Student: The target is an AMP-dependent ligase C-terminal domain-containing protein from Alphaproteobacteria, possibly just one domain of it.

Its sequence is: MPEYDIEIRDEDGAVLNEREIGRIYVRGASVMTEYFGDPDTTAAVLSESGWLDTGDMGYMGEGALYVIGRAKDMIIINGRNHWPQDIEWAVEQLAGVRSGDVAALSLPGPDHLEIATVLVQCRLRESHERQAFVEQIKKQILSVTGVQCRIELVQPRSLPRTSSGKLSRSKARQQFLAGSLIALAY

The starting binder, a 68-residue minibinder, is: MKREEYRKLYKLIKRIIRRMGVKFNIDHYAWGVYIRLVSKFPKMSEEELEKEIERLIKQQLEYNKKNR

Folding the sequences together gives this model.
């Protein structure tokens, strides 16, 4: 295994201690090929010192790296930070919701302020069933995370994935804004 | 651009939706159209804006008719 140097940095670039959440930087001969698997992303973030800004947030614990999520995917509402994974996990606890059915992201609301928005793949076809499901999702997210979210239902298998097969929040956001991913009526 | 202008855009979208005969799910359609216009709307004339709103509403209605 190639050796890696890992630093967790705050917004000012200072190195954080164990169990402190911050931006993940890595350095090592194999980093560019193995960590990303995406040469376009790697070229955009490599620093002059050889430190790679991974664009991910995380912390070190007991000698291990724990990745929380992408820095740019963090949902900021009223100055408070919310991780989309926490919102998505809350929804995934509901019956009939599978891992990969849910994308939590930030979109502009009617007053141009960002609102937490949750896209959920839905097989229900009847309007009253969709409405009940949406209300169930809202209550679950509020109960678990304290976040008020707008819920949009989308067709099964319509949420985009990365080359690794993981759900892509950034692609989902882009597609929803462009109109190539369209919400179902309820 | 001030927040009031975005609120006016949202209200305009709702008005056009109602004018086109849509009676249910107005907020759903309005927001779906709004998010597709929010970045472009400051550069659009009033005529361009109303035409695009109608086009987007028709597109969403057709999508939802097909996917019921």
């Amino acid at each position: 295994m190639p050796e890696y140097d890992i630093e967790i940095r705050d917004e000012d670039g200072a190195v954080l201690n164990e169990r402190e959440i911050g931006r993940i930087y890595v350095r090592g001969a194999s980093v560019m090929t193995e960590y990303f698997g995406d040469p376009d992303t790697t070229a955009a973030v490599l620093s002059e010192s050889g430190w790679l800004d991974t664009g991910d947030m995380g912390y070190m614990g007991e000698g291990a790296l724990y990745v929380i999520g992408r820095a740019k995917d963090m949902i900021i509402i009223n100055g408070r930070n919310h991780w989309p994974q926490d919102i998505e996990w809350a929804v995934e606890q509901l019956a009939g919701v599978r891992s990969g059915d849910v994308a939590a992201l930030s979109l502009p609301g009617p007053d141009h302020l960002e609102i937490a928005t949750v896209l959920v793949q839905c097989r229900l076809r009847e309007s009253h069933e969709r409405q009940a499901f949406v209300e169930q999702i809202k209550k679950q997210i509020l109960s678990v995370t304290g976040v008020q979210c707008r819920i949009e239902l989308v067709q099964p298998r319509s949420l985009p994935r990365t080359s690794s097969g993981k759900l892509s929040r950034s692609k989902a956001r882009q597609q929803f804004l462009a109109g190539s991913l369209i919400a179902l009526a309820y | 651009m001030k927040r009031e202008e975005y609120r006016k855009l949202y209200k305009l979208i709702k008005r056009i939706i109602r004018r086109m005969g849509v009676k249910f799910n107005i907020d759903h359609y309005a927001w779906g159209v709004y998010i597709r216009l929010v970045s472009k709307f400051p550069k659009m004339s009033e005529e361009e804006l109303e035409k695009e709103i109608e086009r987007l509403i028709k597109q969403q209605l057709e999508y939802n008719k097909k996917n019921r």

Where do they meet?

Tutor: The site spans the target's L107 to I115 segment, strand residues R150 and E152, helical F176 and L177, and the I182 to Y186 tail. All structures and binding effects here come from computation, not measurement. Each candidate is compared with the parent sequence, the best design so far.

Student: The first candidate has R36K and N67H. Binder R36, in helix 2, rests on target G179, and N67, in helix 3, hydrogen-bonds to target Q155. Can the pair be regarded as beneficial for engagement?

Tutor: No, it is predicted to be detrimental. K36 keeps its contact. H67 gains a backbone hydrogen bond to target R130 but loses the bond to Q155, while binder H28 loosens against the tail. Those losses may explain the decline.

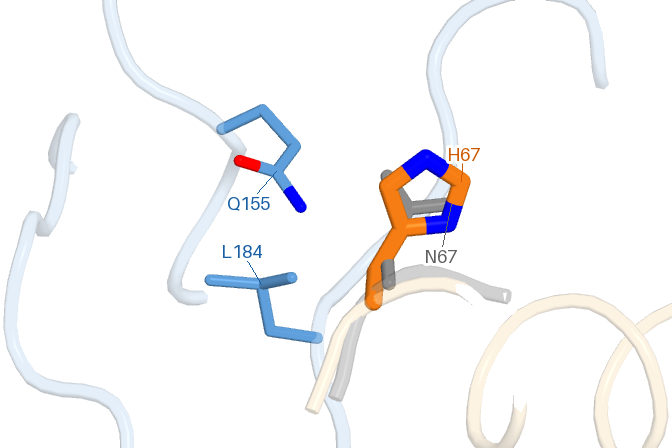
N67H beside target Q155 and L184, with the old side chain gray, the new one orange and target residues blue. Dashes in these pictures mark polar contacts in a single prediction; the text goes by what most predictions agree on, which may be fewer bonds.

Student: Next come H28N, Y34F and R36S in helix 2. Binder H28 hydrogen-bonds to target E152 and the L184 backbone, and Y34 to the G109 and H112 backbones. Do these strengthen the binder's hold?

Tutor: No, predicted binding gets much weaker, and no reliable pose emerges. Phenylalanine lacks tyrosine's hydroxyl and asparagine offers less surface than histidine, but the substitutions cannot be judged separately.

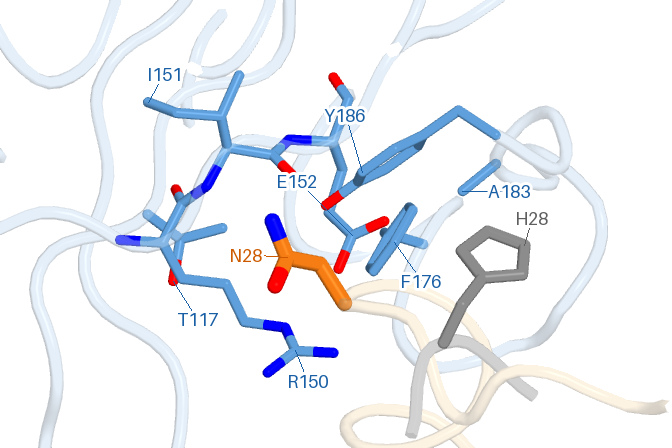
H28N, overlaid on the parent's pose, near target R150, E152 and A183.

Student: What happens with H28F, R36Q and Y63I? Binder H28 also lies against target A183 and A185, and Y63, in helix 3, against I182.

Tutor: Modelled binding falls sharply, leaving the binder's placement uncertain. Isoleucine may cover I182 less well than a ring, though any of the three could be responsible.

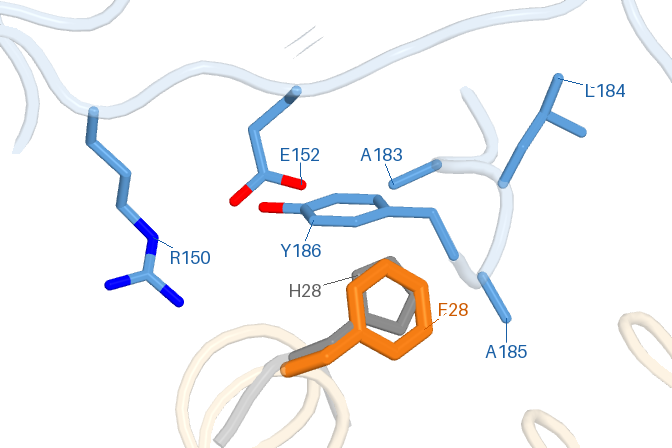
H28F near target E152, A183, L184 and A185.

Student: Binder W31, in helix 2, hydrogen-bonds to the target's P108 backbone and touches residues including L107, I115 and F176. V38 touches P108, and Y63 touches I182. Are W31Y, V38Y and Y63F beneficial?

Tutor: Yes, together they are predicted to be, and this becomes the parent sequence. Y31 touches less but keeps the backbone bond, Y38 reaches target H112 with a hydrogen bond, and F63 adds L184. Binder R3 also gains a salt bridge to target D111. The wider coverage plausibly helps, though no substitution earns individual credit.

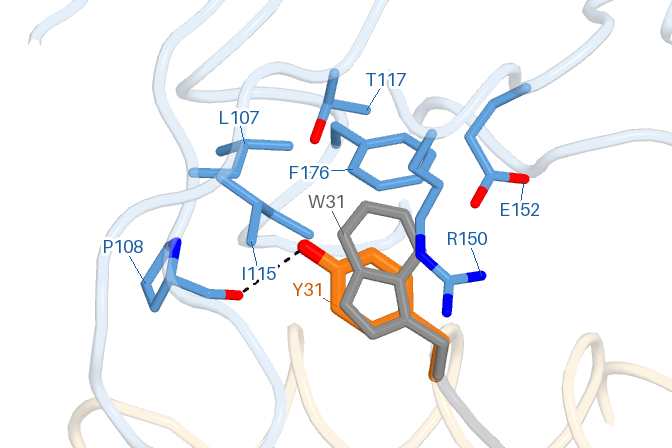
W31Y among target L107, P108, I115, R150 and F176.

Student: Binder Y6, in helix 1, leans on target H112, and D27, in helix 2, forms a salt bridge with R150. Do Y6Q and D27N strengthen the hold?

Tutor: No, computed binding is far weaker, without a dependable pose. A ring and a negative charge disappear together, and either might matter.

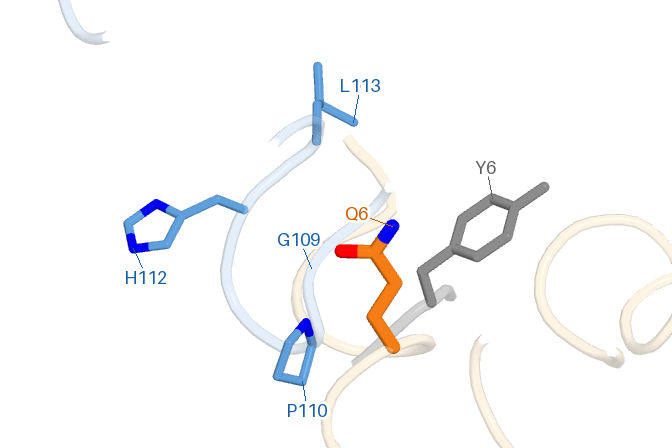
Y6Q near target P110, H112 and L113.

Student: What happens with I35F alone? Binder I35, in helix 2, nestles against target P108, F176 and L177.

Tutor: Predicted binding drops steeply, and the binder finds no convincing position. Phenylalanine is also hydrophobic, so its bulk or shape probably misfits this patch.

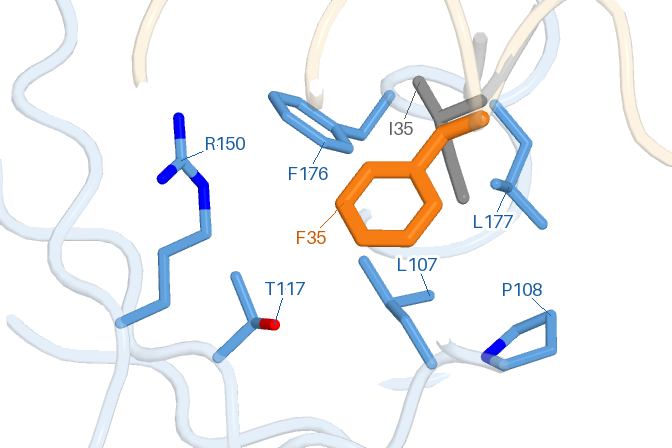
I35F near target P108, F176 and L177.

Student: Binder E5, in helix 1, has no lasting target contact, while N64, in helix 3, hydrogen-bonds to the target's A185 backbone. Can E5K with N64Q be called beneficial?

Tutor: No, the pair is inconsequential in the predictions. K5 stays out of the interface. The longer Q64 adds a bond to the A183 backbone and touches L184, without evident gain.

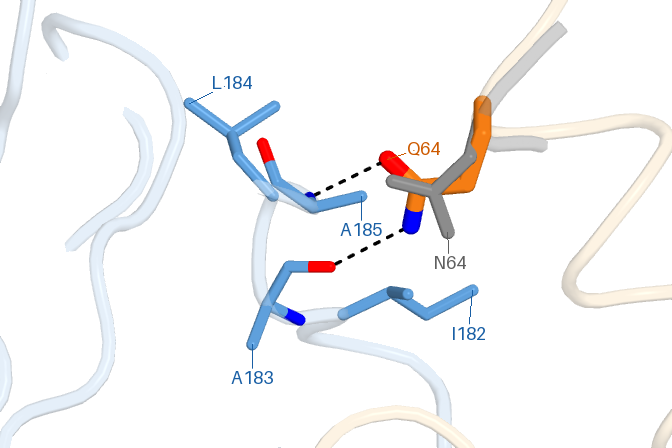
N64Q beside target A183, L184 and A185.

Student: Do K2Q, R3V and D27N tighten the grip? Binder K2, just before helix 1, touches target H112. R3 pairs with D111 and touches H112 and L113, and D27 pairs with R150.

Tutor: No, expected binding is much weaker, with no trustworthy pose. Neither V3 nor N27 can form a salt bridge. D27N has now appeared in two large declines, which is suggestive but does not isolate it.

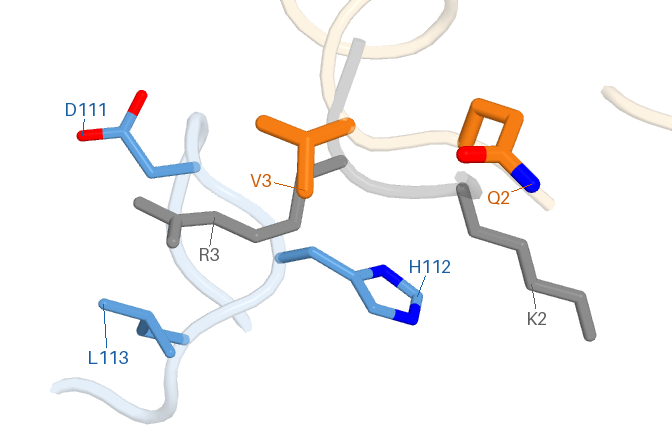
R3V and K2Q near target D111, H112 and L113.

Student: What if we go with R3K, R7Y and R68Y? Binder R3 and R7, in helix 1, both contact target D111, while terminal R68 only grazes R125 and R130.

Tutor: Predicted binding gets weaker. K3 loses the salt bridge despite its charge, Y7 makes a backbone-to-backbone bond with target P110, and Y68 remains marginal. Arginine's reach and broad charged tip may matter at position 3.

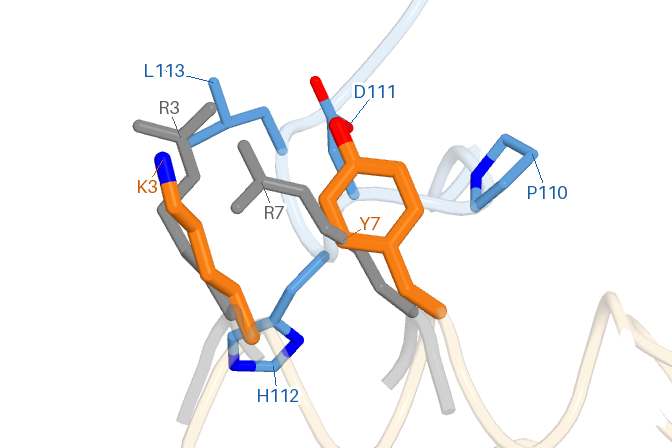
R3K and R7Y near target P110, D111 and H112.

Student: Is Y6F, at the binder tyrosine resting on target H112, beneficial?

Tutor: No, it is strongly detrimental in the model. F6 leaves H112 and only brushes P110, while binder H28 loses target A183 and A185. The hydroxyl may help position the ring, but the contacts do not explain so large an effect.

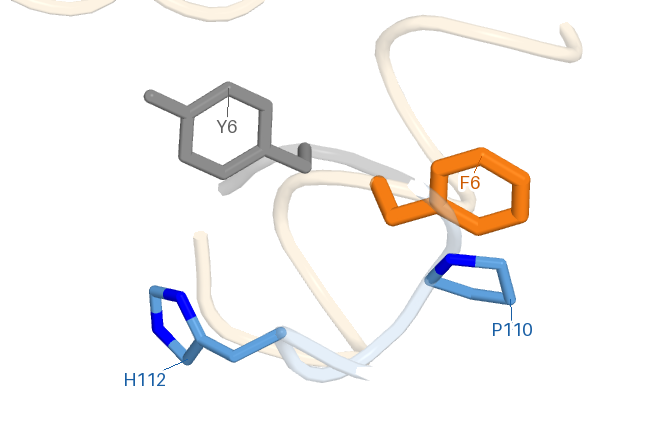
Y6F near target P110 and H112.

Student: Does R68W strengthen the hold, replacing the binder arginine that skims target R125 and R130?

Tutor: No, predicted binding stays roughly where it was. W68 lies against target S127, A185 and Y186, but contacts from a probably mobile chain end may be worth little.

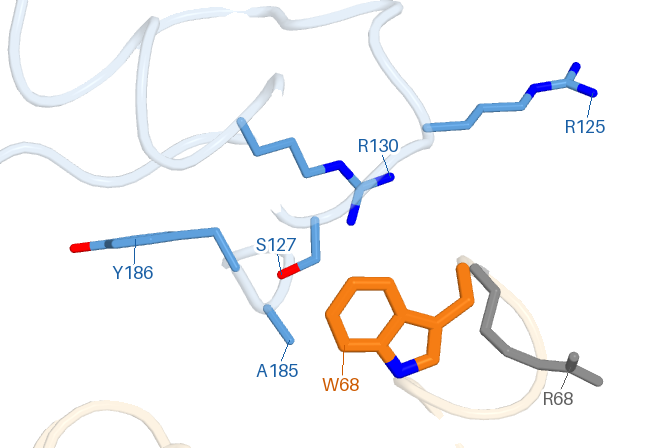
R68W near target S127, A185 and Y186.

Student: What happens with Y34I? Binder Y34 covers target G109 and P110 and hydrogen-bonds to the G109 backbone.

Tutor: Computed binding gets far weaker, and no pose is credible. Isoleucine has neither the flat ring nor the hydroxyl. Since the earlier Y34F candidate also fared badly, this loop may need both.

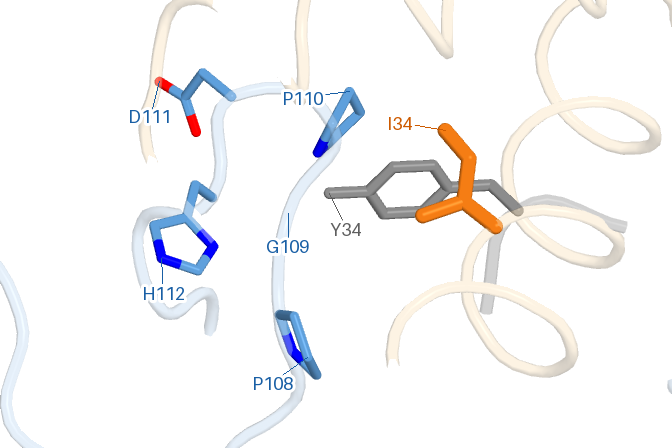
Y34I, overlaid on the parent's pose, near target P108, G109 and P110.

Student: Binder G32, in helix 2, makes no persistent target contact. Can G32Q be regarded as beneficial?

Tutor: Yes, it is predicted to be beneficial, and it joins the parent sequence. Q32 hydrogen-bonds to target E152. Its amide probably suits that carboxylate, and replacing glycine may also steady the helix.

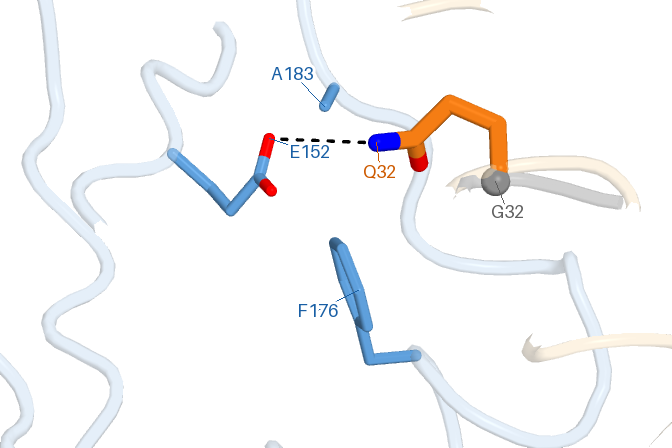
G32Q near target E152, F176 and A183.

Student: Binder Q32 bonds to target E152, and F63 covers I182 and L184. Do Q32T and F63L strengthen the hold?

Tutor: No, modelled binding gets much weaker. T32 loses the hydrogen bond and L63 loses L184. Both side chains may be too short, and new contacts from binder N25 and H28 to the tail apparently do not compensate.

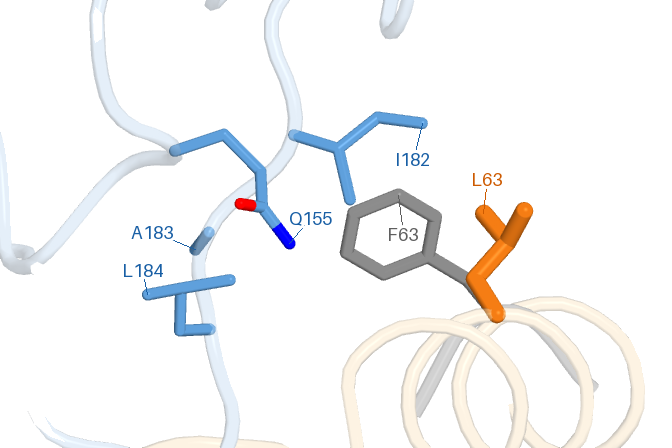
F63L near target Q155, I182 and L184.

Student: What happens with K2E and N64Q, where binder K2 touches target H112 and N64 bonds to the A185 backbone?

Tutor: Nothing really; predicted binding is roughly unchanged. E2 hydrogen-bonds to H112. Q64 again bonds to the A183 backbone, but binder Q60 loses its own bond there, so this may simply be an exchange.

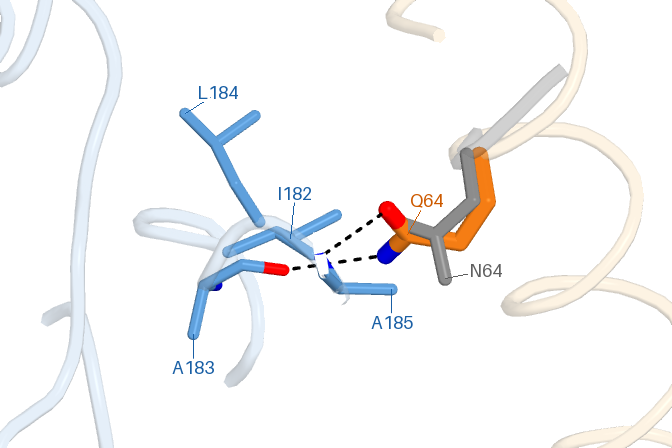
N64Q alongside target I182, A183, L184 and A185.

Student: Are K2E and H28F beneficial together? Binder K2 touches target H112, and H28 now rests on A183, L184 and A185 without hydrogen bonds.

Tutor: Yes, the predictions favor them, and both are kept. E2 has no stable contact, while F28 covers the same tail residues. Binder I35 gains target L107, and F63 gains Q155. Phenylalanine plausibly suits this nonpolar surface, especially with Q32 serving E152. Still, H28F is never tested alone, and its earlier decline came with other substitutions and another parent.

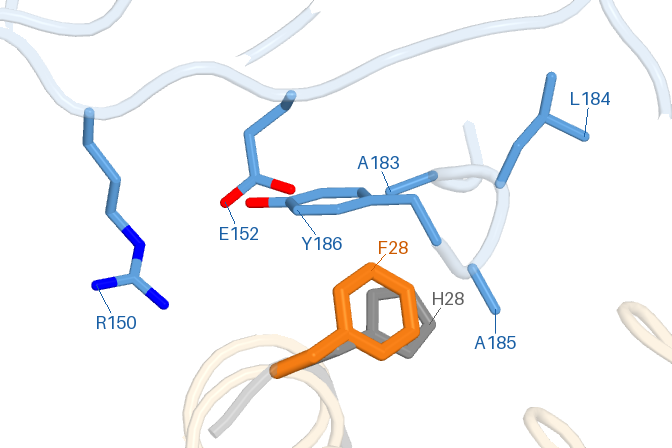
H28F beside target A183, L184, A185 and Y186.

Student: Which design is best overall?

Tutor: This last one, carrying K2E, H28F, W31Y, G32Q, V38Y and Y63F. Its predicted binding is far better than the start's, with a confidently modelled interface.

Its sequence is: MEREEYRKLYKLIKRIIRRMGVKFNIDFYAYQVYIRLYSKFPKMSEEELEKEIERLIKQQLEFNKKNR

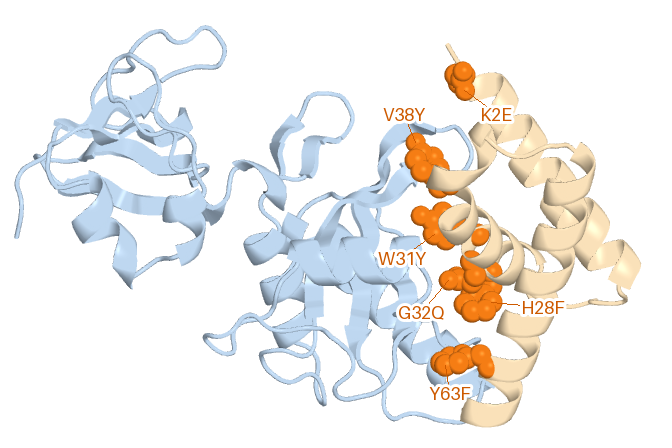
The final complex, with the target pale blue, the binder pale orange and side chains that differ from the start as orange spheres.

Student: So what does this target want from a binder?

Tutor: The predictions favor tyrosines at binder positions 6, 31, 34 and 38 around the target's P108 to H112 segment, with the most direct evidence for 6 and 34. They favor isoleucine at 35 against F176 and L177, and glutamine at 32 to reach E152. With less certainty, they favor phenylalanines at 28 and 63 on the tail, arginine at 3 for D111, and aspartate at 27 for R150.

They argue against phenylalanine at 6 or 35, isoleucine at 34, and combinations that remove the salt bridges or shorten 32 and 63. Extra contacts from positions 64 and 68 bring little predicted benefit.